Reading the interface of a minibinder against an archaeal transposase

The starting design is an 88-residue minibinder that lays two helices against a transposase InsH N-terminal domain-containing protein from Archaeoglobales.

Target sequence, possibly one domain of the protein: MQIPLAVDPNDYRWQLLKEILKIFEMRKTKKIIAKFTSPIKTAINCLKVVITSMFFSTRISHVVDELERRSELREFLGVEEVPKTACIFSFLSRFNLNSFTAMILRILNSVTRRRQRNTRLIVDCILVLTSTGSGNL

Starting binder: MDEDEKEDKKEIKKYGPFFILLIKLIKAKIKIIKKVGDKEKREKMIKIIKEVMKEIIEKEKKKVDKLPESKDTKEYKKLIKEAEKFLD

Co-folded model of the target and the binder:
């Protein structure tokens, strides 16, 4: 499987991926990441690469190569510094995924009460792809 | 086993649990959507996100089905079955 040749901001798949990756940029998420590893910036970029590889069902090495080659992809996904593949493998060996997942899900449940505007934007973008424009601005 | 198959096997062994993280993050976004808009808009959005999630799961299933059966592929198939429970 390969990452599509062009980022489509109106594509529901691309917007969903972007919003999933933004979870790792949240202040409370950064605090949780800091409990498991440092430096936090590298860990966030590693998480983004791994999640992107799973999202497109492709190899981590392919995602790294594409991010290094495509500035538009880096900008869209928020990966300014592309971690080397070896760095990603080292991160994965140290990261306590089960504890991290539980803590992130608790944060996401609490945020739904306070961050509805951000959630509405994601939802409106997805609706544009499936409706006759009721969410289109 | 060719080089693509070797890399897929290595990734399934080390990174399979991150696939579950992805599915759980998508499900958490569905939960947020349930609190936004009217019922009809919510149901449309949830349906689309579930279709994206189903596509991701199907691609991972095809990847693992092409690999020789092993302890690692059996464990990954269990993770896929767990992820499929989120589609209902």
């Amino acid at each position: 499987m390969q990452i599509p040749l062009a980022v489509d901001p109106n594509d529901y798949r691309w917007q969903l991926l972007k919003e999933i990756l933004k979870i790792f940029e949240m202040r409370k998420t950064k605090k949780i990441i800091a409990k498991f590893t440092s430096p936090i910036k590298t860990a966030i970029n590693c998480l983004k690469v791994v999640i992107t590889s799973m999202f497109f069902s492709t190899r981590i090495s392919h995602v790294v190569d594409e991010l290094e080659r495509r500035s538009e992809l880096r900008e869209f996904l928020g990966v300014e510094e592309v971690p080397k593949t070896a760095c990603i493998f080292s991160f994965l060996s140290r990261f306590n995924l089960n504890s991290f997942t539980a803590m992130i899900l608790r944060i996401l449940n609490s945020v739904t009460r306070r961050r509805q505007r951000n959630t509405r934007l994601i939802v409106d973008c997805i609706l544009v792809l499936t409706s006759t424009g009721s969410g289109n601005l | 086993m060719d080089e693509d198959e070797k890399e897929d096997k290595k990734e399934i062994k080390k990174y399979g649990p991150f696939f579950i993280l992805l599915i759980k993050l998508i499900k958490a976004k569905i939960k947020i959507i349930k609190k936004v808009g009217d019922k009809e808009k919510r149901e449309k959005m949830i349906k689309i996100i579930k279709e994206v999630m189903k596509e991701i799961i199907e691609k991972e299933k095809k990847k693992v089905d092409k690999l020789p059966e092993s302890k690692d592929t059996k464990e990954y198939k269990k993770l896929i079955k767990e992820a499929e429970k989120f589609l209902d």

The binder's first helix supplies most of the interface. Its acidic residues Asp4, Glu7, Asp8 and Glu11 gather around target Arg59. Further along, binder Tyr15, Phe18, Leu21, Leu22 and Leu25 cover a hydrophobic surface that includes target Val50, Ile51, Met54 and Leu92. The second helix meets target Tyr12, Arg13, Phe55 and Ser57.

All structures and outcomes here are computed, with each design judged at its predicted interface and nothing measured. Each round mutates the reference, meaning the best binder so far.

Round 1. K35W puts a large aromatic ring in place of a first-helix lysine that rests on target Thr112. Predicted binding is about the same, so the reference stays. The tryptophan lies against target Gln116 instead, apparently an even trade.

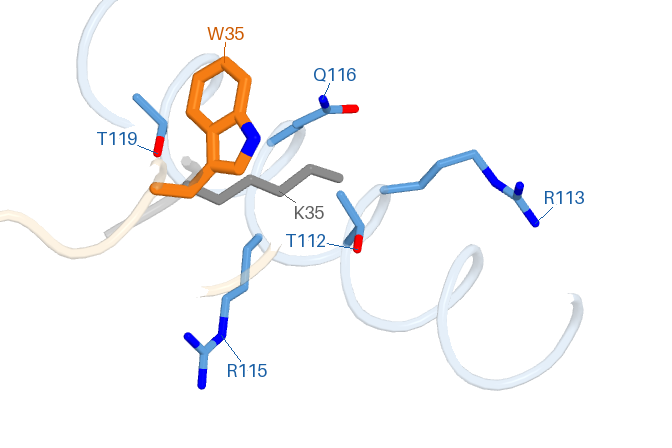
K35W beside target Thr112, Arg113, Arg115, Gln116 and Thr119, with the old side chain gray, the new one orange and target residues blue. Each close-up shows one of several predicted models, with close polar atoms joined by dashes; only those that persist from model to model count as bonds in the text.

Round 2. L21R gives a charge to a first-helix position nestled among target Ile51, Leu97, Phe100 and Thr101. The variant ranks far lower. It has no reliable pose, but a likely cause is the cost of burying arginine in a mostly nonpolar patch.

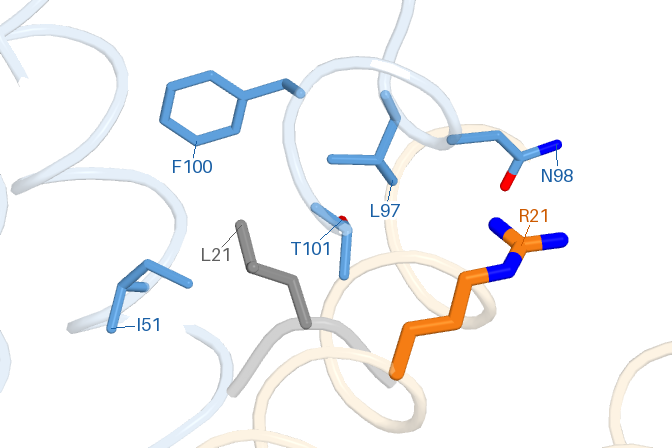
L21R laid onto the earlier design's pose, with target Ile51, Leu97, Asn98, Phe100 and Thr101.

Round 3. I26T changes an isoleucine touching target Ile20, while E55I replaces a second-helix glutamate salt-bridged to target Arg13. Together they are predicted to impair binding severely. The binder cannot be placed with confidence. Lost hydrophobic packing, the lost charge pair or both could be responsible.

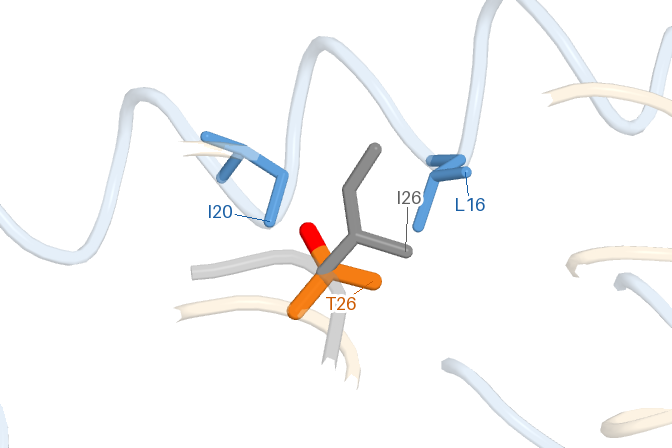
I26T laid onto the earlier design's pose, with target Leu16 and Ile20.

Round 4. E7T shortens a glutamate that lies against target Arg59 and hydrogen-bonds to target Ser61. This design underperforms in silico. Threonine keeps the Arg59 contact but not the hydrogen bond, and the binder shifts, losing its contacts with target Leu97. Glutamate's reach and charge probably both help here.

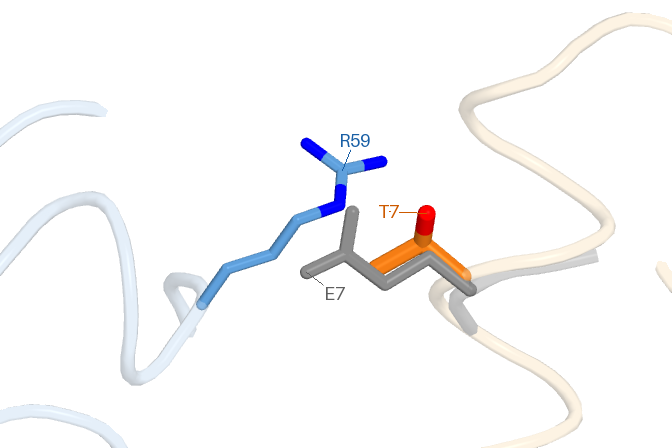
E7T near target Arg59, with the old binder laid onto the new pose.

Round 5. Y15F removes the hydroxyl from a first-helix tyrosine that contacts target Met54 and Ile60. The mutation is predicted to boost binding greatly, and this design becomes the reference. The phenylalanine settles among target Val50, Ile60, Ile88, Phe89 and Leu92. With no hydroxyl needing water or a hydrogen-bond partner, the ring can presumably enter this hydrophobic pocket more easily.

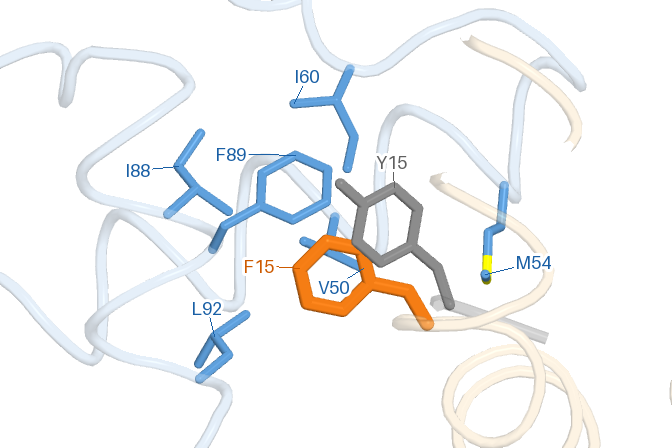
Y15F with target Val50, Met54, Ile60, Ile88, Phe89 and Leu92.

Round 6. E40K reverses the charge of a second-helix residue that has no consistent contact with the target. The ranking hardly moves, and the mutation is not kept. Lysine finds no regular partner either, which probably explains the indifference.

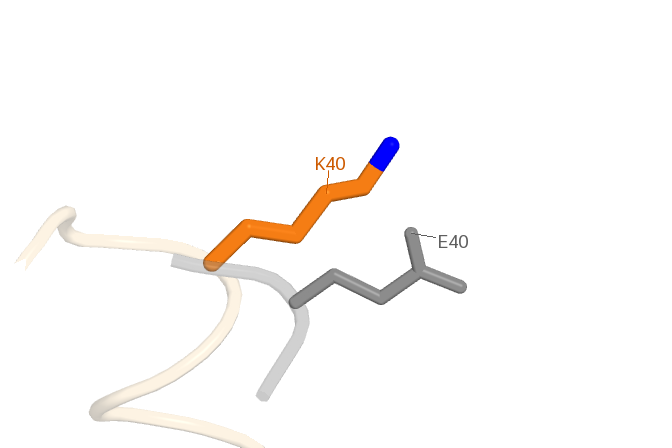
E40K, with no target residue near enough to draw.

Round 7. E60N puts a shorter, neutral amide in place of the second-helix glutamate that hydrogen-bonds to target Ser57. The variant is predicted to bind far worse. Asparagine only grazes target Met54 and Ser57, and in the shifted pose binder Phe15 loses target Ile88. The hydrogen bond may help hold the whole binder in register.

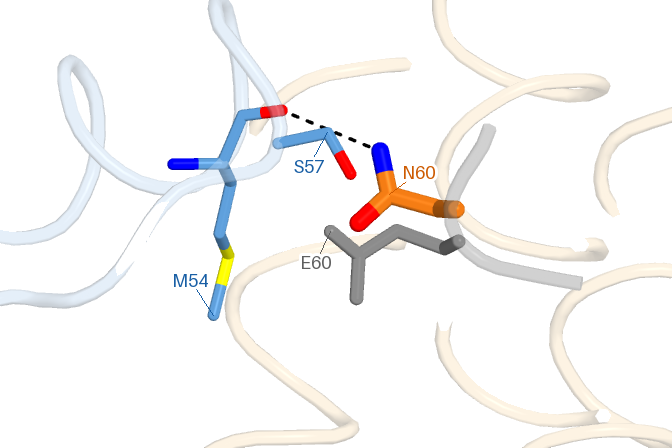
E60N with target Met54 and Ser57.

Round 8. F18Y adds a hydroxyl to a ring surrounded by target Leu47, Val50, Met54, Leu92 and Leu97, and K63R replaces a lysine that brushes target Ser57 and Thr58. The pair ranks far lower. The pose moves and tyrosine trades target Leu97 for Phe100, while arginine stays peripheral. A hydroxyl in oily surroundings is a plausible cause, though this round cannot separate the mutations.

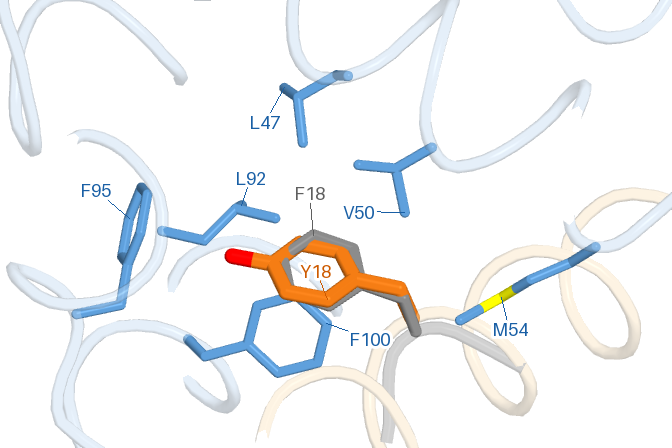
F18Y with target Leu47, Val50, Met54, Leu92, Phe95 and Phe100, the old binder laid onto the new pose.

Round 9. F18Y, in that same hydrophobic patch, now comes with V36Q, which replaces a loop valine touching target Ile122. The combination underperforms heavily in silico. Glutamine has no lasting contact, tyrosine again swaps target Leu97 for Phe100, and binder Phe15 loses target Val50 and Ile88 as the pose shifts. The shared mutation casts suspicion on F18Y.

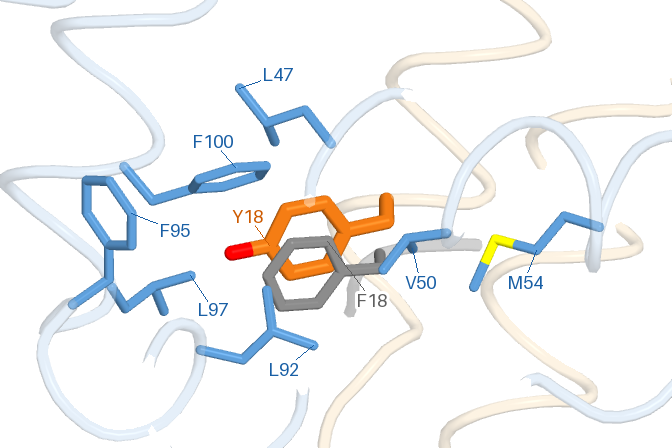
F18Y with target Leu47, Val50, Met54, Leu92, Phe95, Leu97 and Phe100.

Round 10. V36Q changes the valine next to target Ile122, and K41E reverses a second-helix charge with no regular target partner. The design ranks level with the reference, which stays. Glutamine just skims Ile122, and glutamate remains unengaged. This tolerance suggests that V36Q was not the main trouble in round 9.

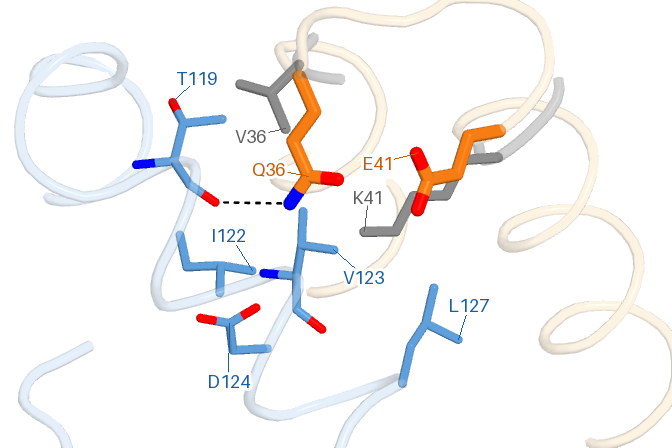
V36Q and K41E with target Thr119, Ile122, Val123, Asp124 and Leu127.

Round 11. K10R replaces a lysine lying on target Phe89, and E11D shortens a glutamate that touches target Arg59 and Ile60 and hydrogen-bonds to the latter's backbone. The pair is predicted to improve binding, and both join Y15F in the reference. Arginine stays on Phe89, and aspartate keeps the backbone bond while leaving Arg59. Arginine's flat end may suit the aromatic ring, or the shorter acid may fit more neatly, but neither can be credited alone.

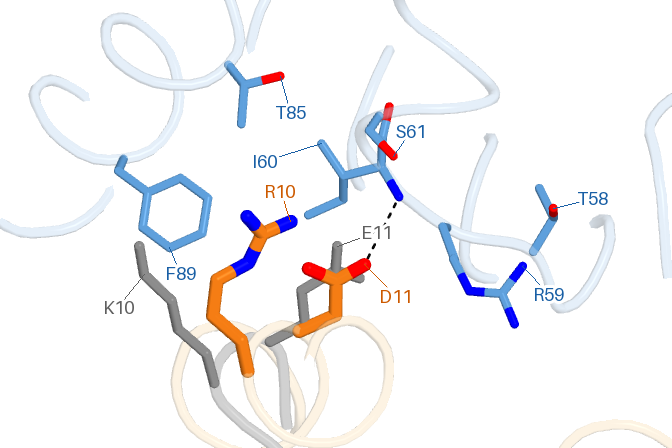
K10R and E11D with target Thr58, Arg59, Ile60, Ser61, Thr85 and Phe89.

Round 12. K35A trims the lysine on target Thr112 to a methyl group. Predicted binding is essentially unchanged, and the reference stands. Alanine makes only glancing contact with target Thr112, Arg115 and Gln116. Since both large and small replacements are tolerated, this side chain seems to contribute little.

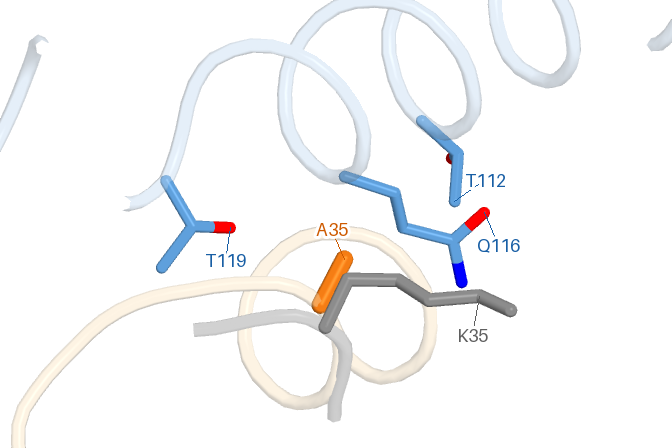
K35A with target Thr112, Gln116 and Thr119.

Round 13. F18Y alters the ring that now contacts target Leu47, Val50, Leu92 and Leu97, alongside K41E, off the interface. Together they are predicted to diminish binding sharply. Tyrosine exchanges target Leu47 and Leu97 for Met54 and Phe100, the pose shifts, and binder Asp11 loses its bond to the target backbone. K41E still finds no steady partner and was tolerated in round 10, so tyrosine is the likelier cause.

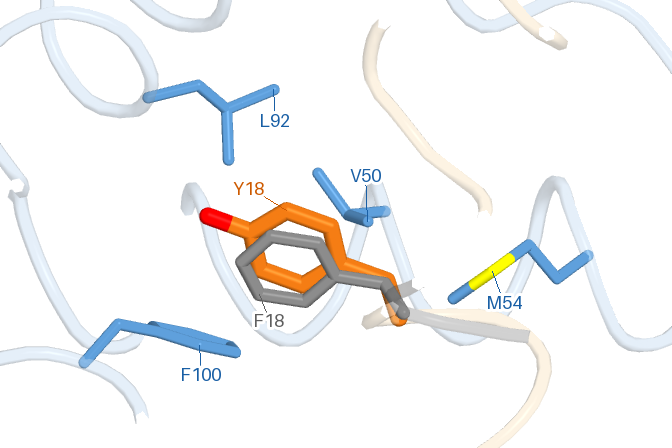
F18Y with target Val50, Met54, Leu92 and Phe100, the old binder laid onto the new pose.

Round 14. M45R replaces a second-helix methionine that sits against target Ile126, Leu127 and Thr130. The variant ranks far below the reference. Arginine leaves that patch for target Tyr12, and the displaced binder loses the bond from its Asp11 to target Ile60. The largely nonpolar patch probably cannot accommodate a charge.

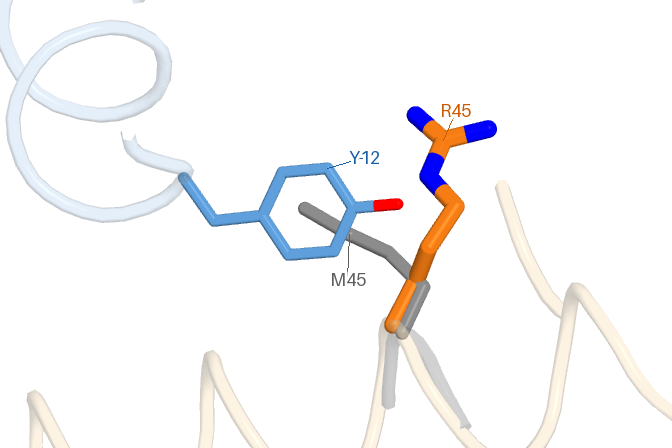
M45R near target Tyr12, with the old binder laid onto the new pose.

Round 15. D11E lengthens the acid bonded to the backbone of target Ile60, and F15Y returns a hydroxyl to the ring in the neighboring pocket. The design is predicted to bind much worse. Glutamate preserves the bond, but tyrosine retains only target Phe89 and Leu92, losing Val50, Ile60 and Ile88. Together with round 5, this points to the hydroxyl, though D11E may contribute.

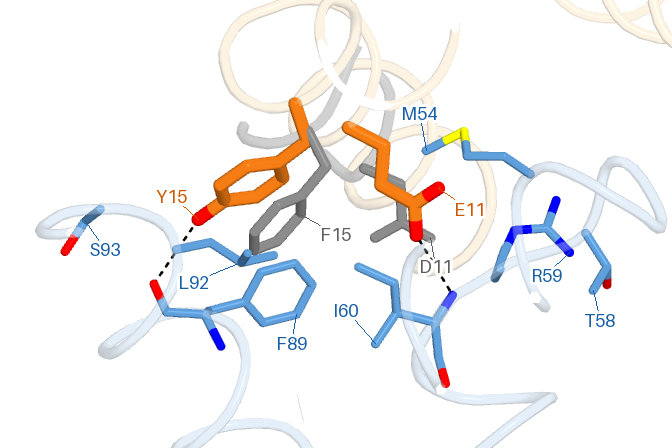
D11E and F15Y with target Met54, Thr58, Arg59, Ile60, Phe89, Leu92 and Ser93.

Round 16. F18Y is made alone, on the ring that meets target Leu47, Val50, Leu92 and Leu97. It underperforms in silico by a wide margin. Tyrosine contacts target Val50, Leu92 and Phe100 in a shifted pose, where binder Phe15 loses target Ile88. The hydroxyl is thus enough to cause a large drop, probably because burying it is costly.

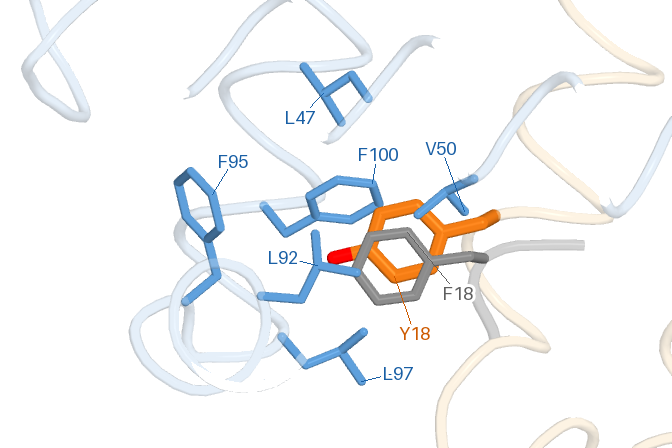
F18Y with target Leu47, Val50, Leu92, Phe95, Leu97 and Phe100.

Round 17. I48E puts an acid in place of the second-helix isoleucine leaning on target Tyr12. This is predicted to impair binding greatly. Glutamate still touches Tyr12, but the binder moves and its Asp11 comes away from target Ile60. A carboxylate is likely a poor substitute for hydrocarbon against the aromatic ring.

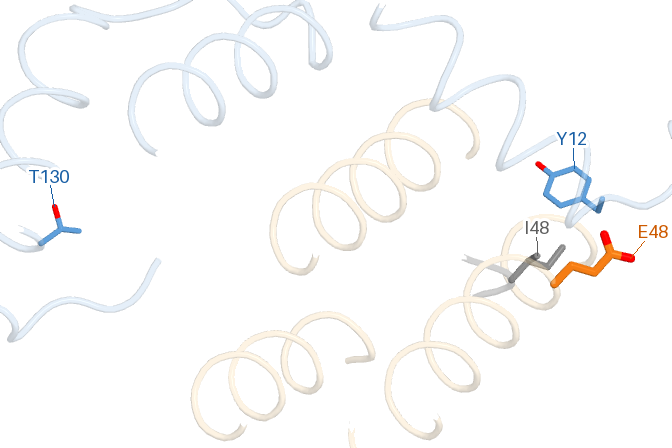
I48E with target Tyr12 and Thr130.

Round 18. F15Y alone changes the ring held among target Val50, Ile60, Ile88, Phe89 and Leu92. The variant ranks much lower. Tyrosine returns to its starting contacts, target Met54 and Ile60. This mirrors round 5 and supports the idea that the pocket disfavors a hydroxyl.

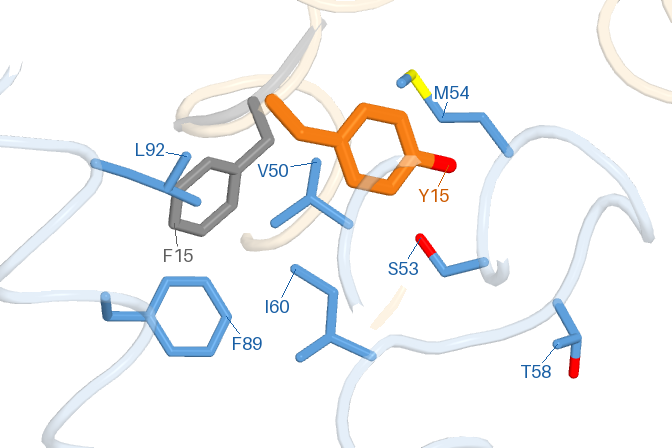
F15Y with target Val50, Ser53, Met54, Thr58, Ile60, Phe89 and Leu92.

Round 19. D8E adds one methylene to the aspartate salt-bridged to target Arg59. The mutation is predicted to diminish binding drastically. No dependable pose emerges, so contacts cannot explain the result. With the charge unchanged, the salt bridge may depend on side-chain length.

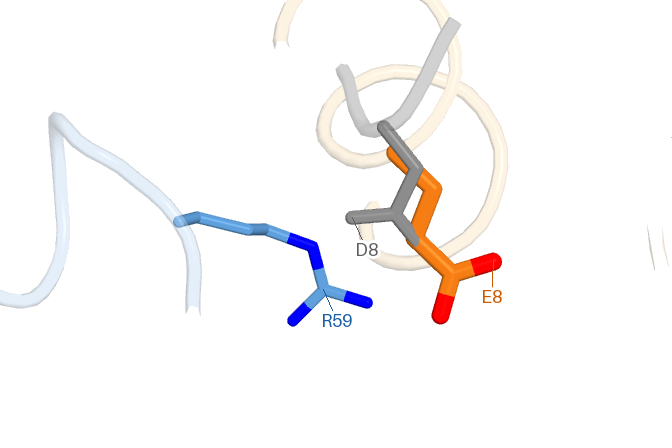
D8E laid onto the earlier design's pose, with target Arg59.

The best design overall is the reference from round 11. It carries K10R, E11D and Y15F, has a confidently modelled interface, and is predicted to bind far better than the start.

Final binder: MDEDEKEDKRDIKKFGPFFILLIKLIKAKIKIIKKVGDKEKREKMIKIIKEVMKEIIEKEKKKVDKLPESKDTKEYKKLIKEAEKFLD

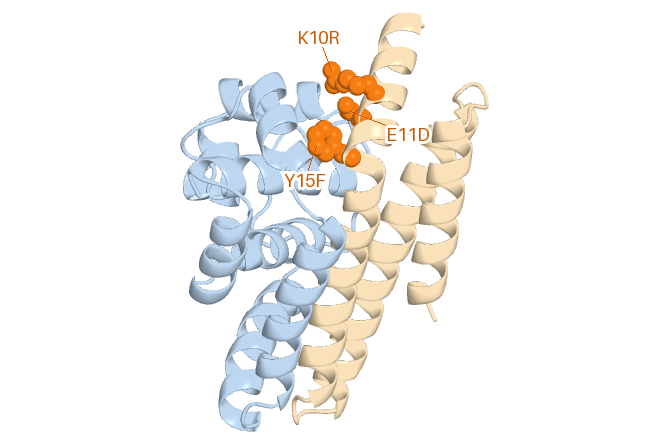
The final complex, with the target pale blue, the binder pale orange and side chains that differ from the start as orange spheres.

Against this target, the predictions favor a hydrophobic center with phenylalanine at binder positions 15 and 18. The first fills the pocket of target Val50, Ile60, Ile88, Phe89 and Leu92, and the second reaches the adjoining Leu47 and Leu97. Tyrosine at either position is costly. Nonpolar side chains are also preferred to the charges tried at binder Leu21, by target Ile51 and Phe100, at binder Met45, by target Ile126 and Leu127, and at binder Ile48, on target Tyr12.

Around that center, the predictions favor acids of suitable length: binder Asp8 for target Arg59, binder Glu7 for target Arg59 and Ser61, and binder Glu60 for target Ser57. Binder Arg10 and Asp11 are favored as a pair, meeting target Phe89 and the backbone of target Ile60. Binder positions 35, 36, 40 and 41 appear to tolerate the changes tried, without gain. The things to avoid are hydroxyls and charges on the hydrophobic face, and the assumption that a conservative swap is safe, since one extra oxygen or methylene can sharply reduce predicted binding.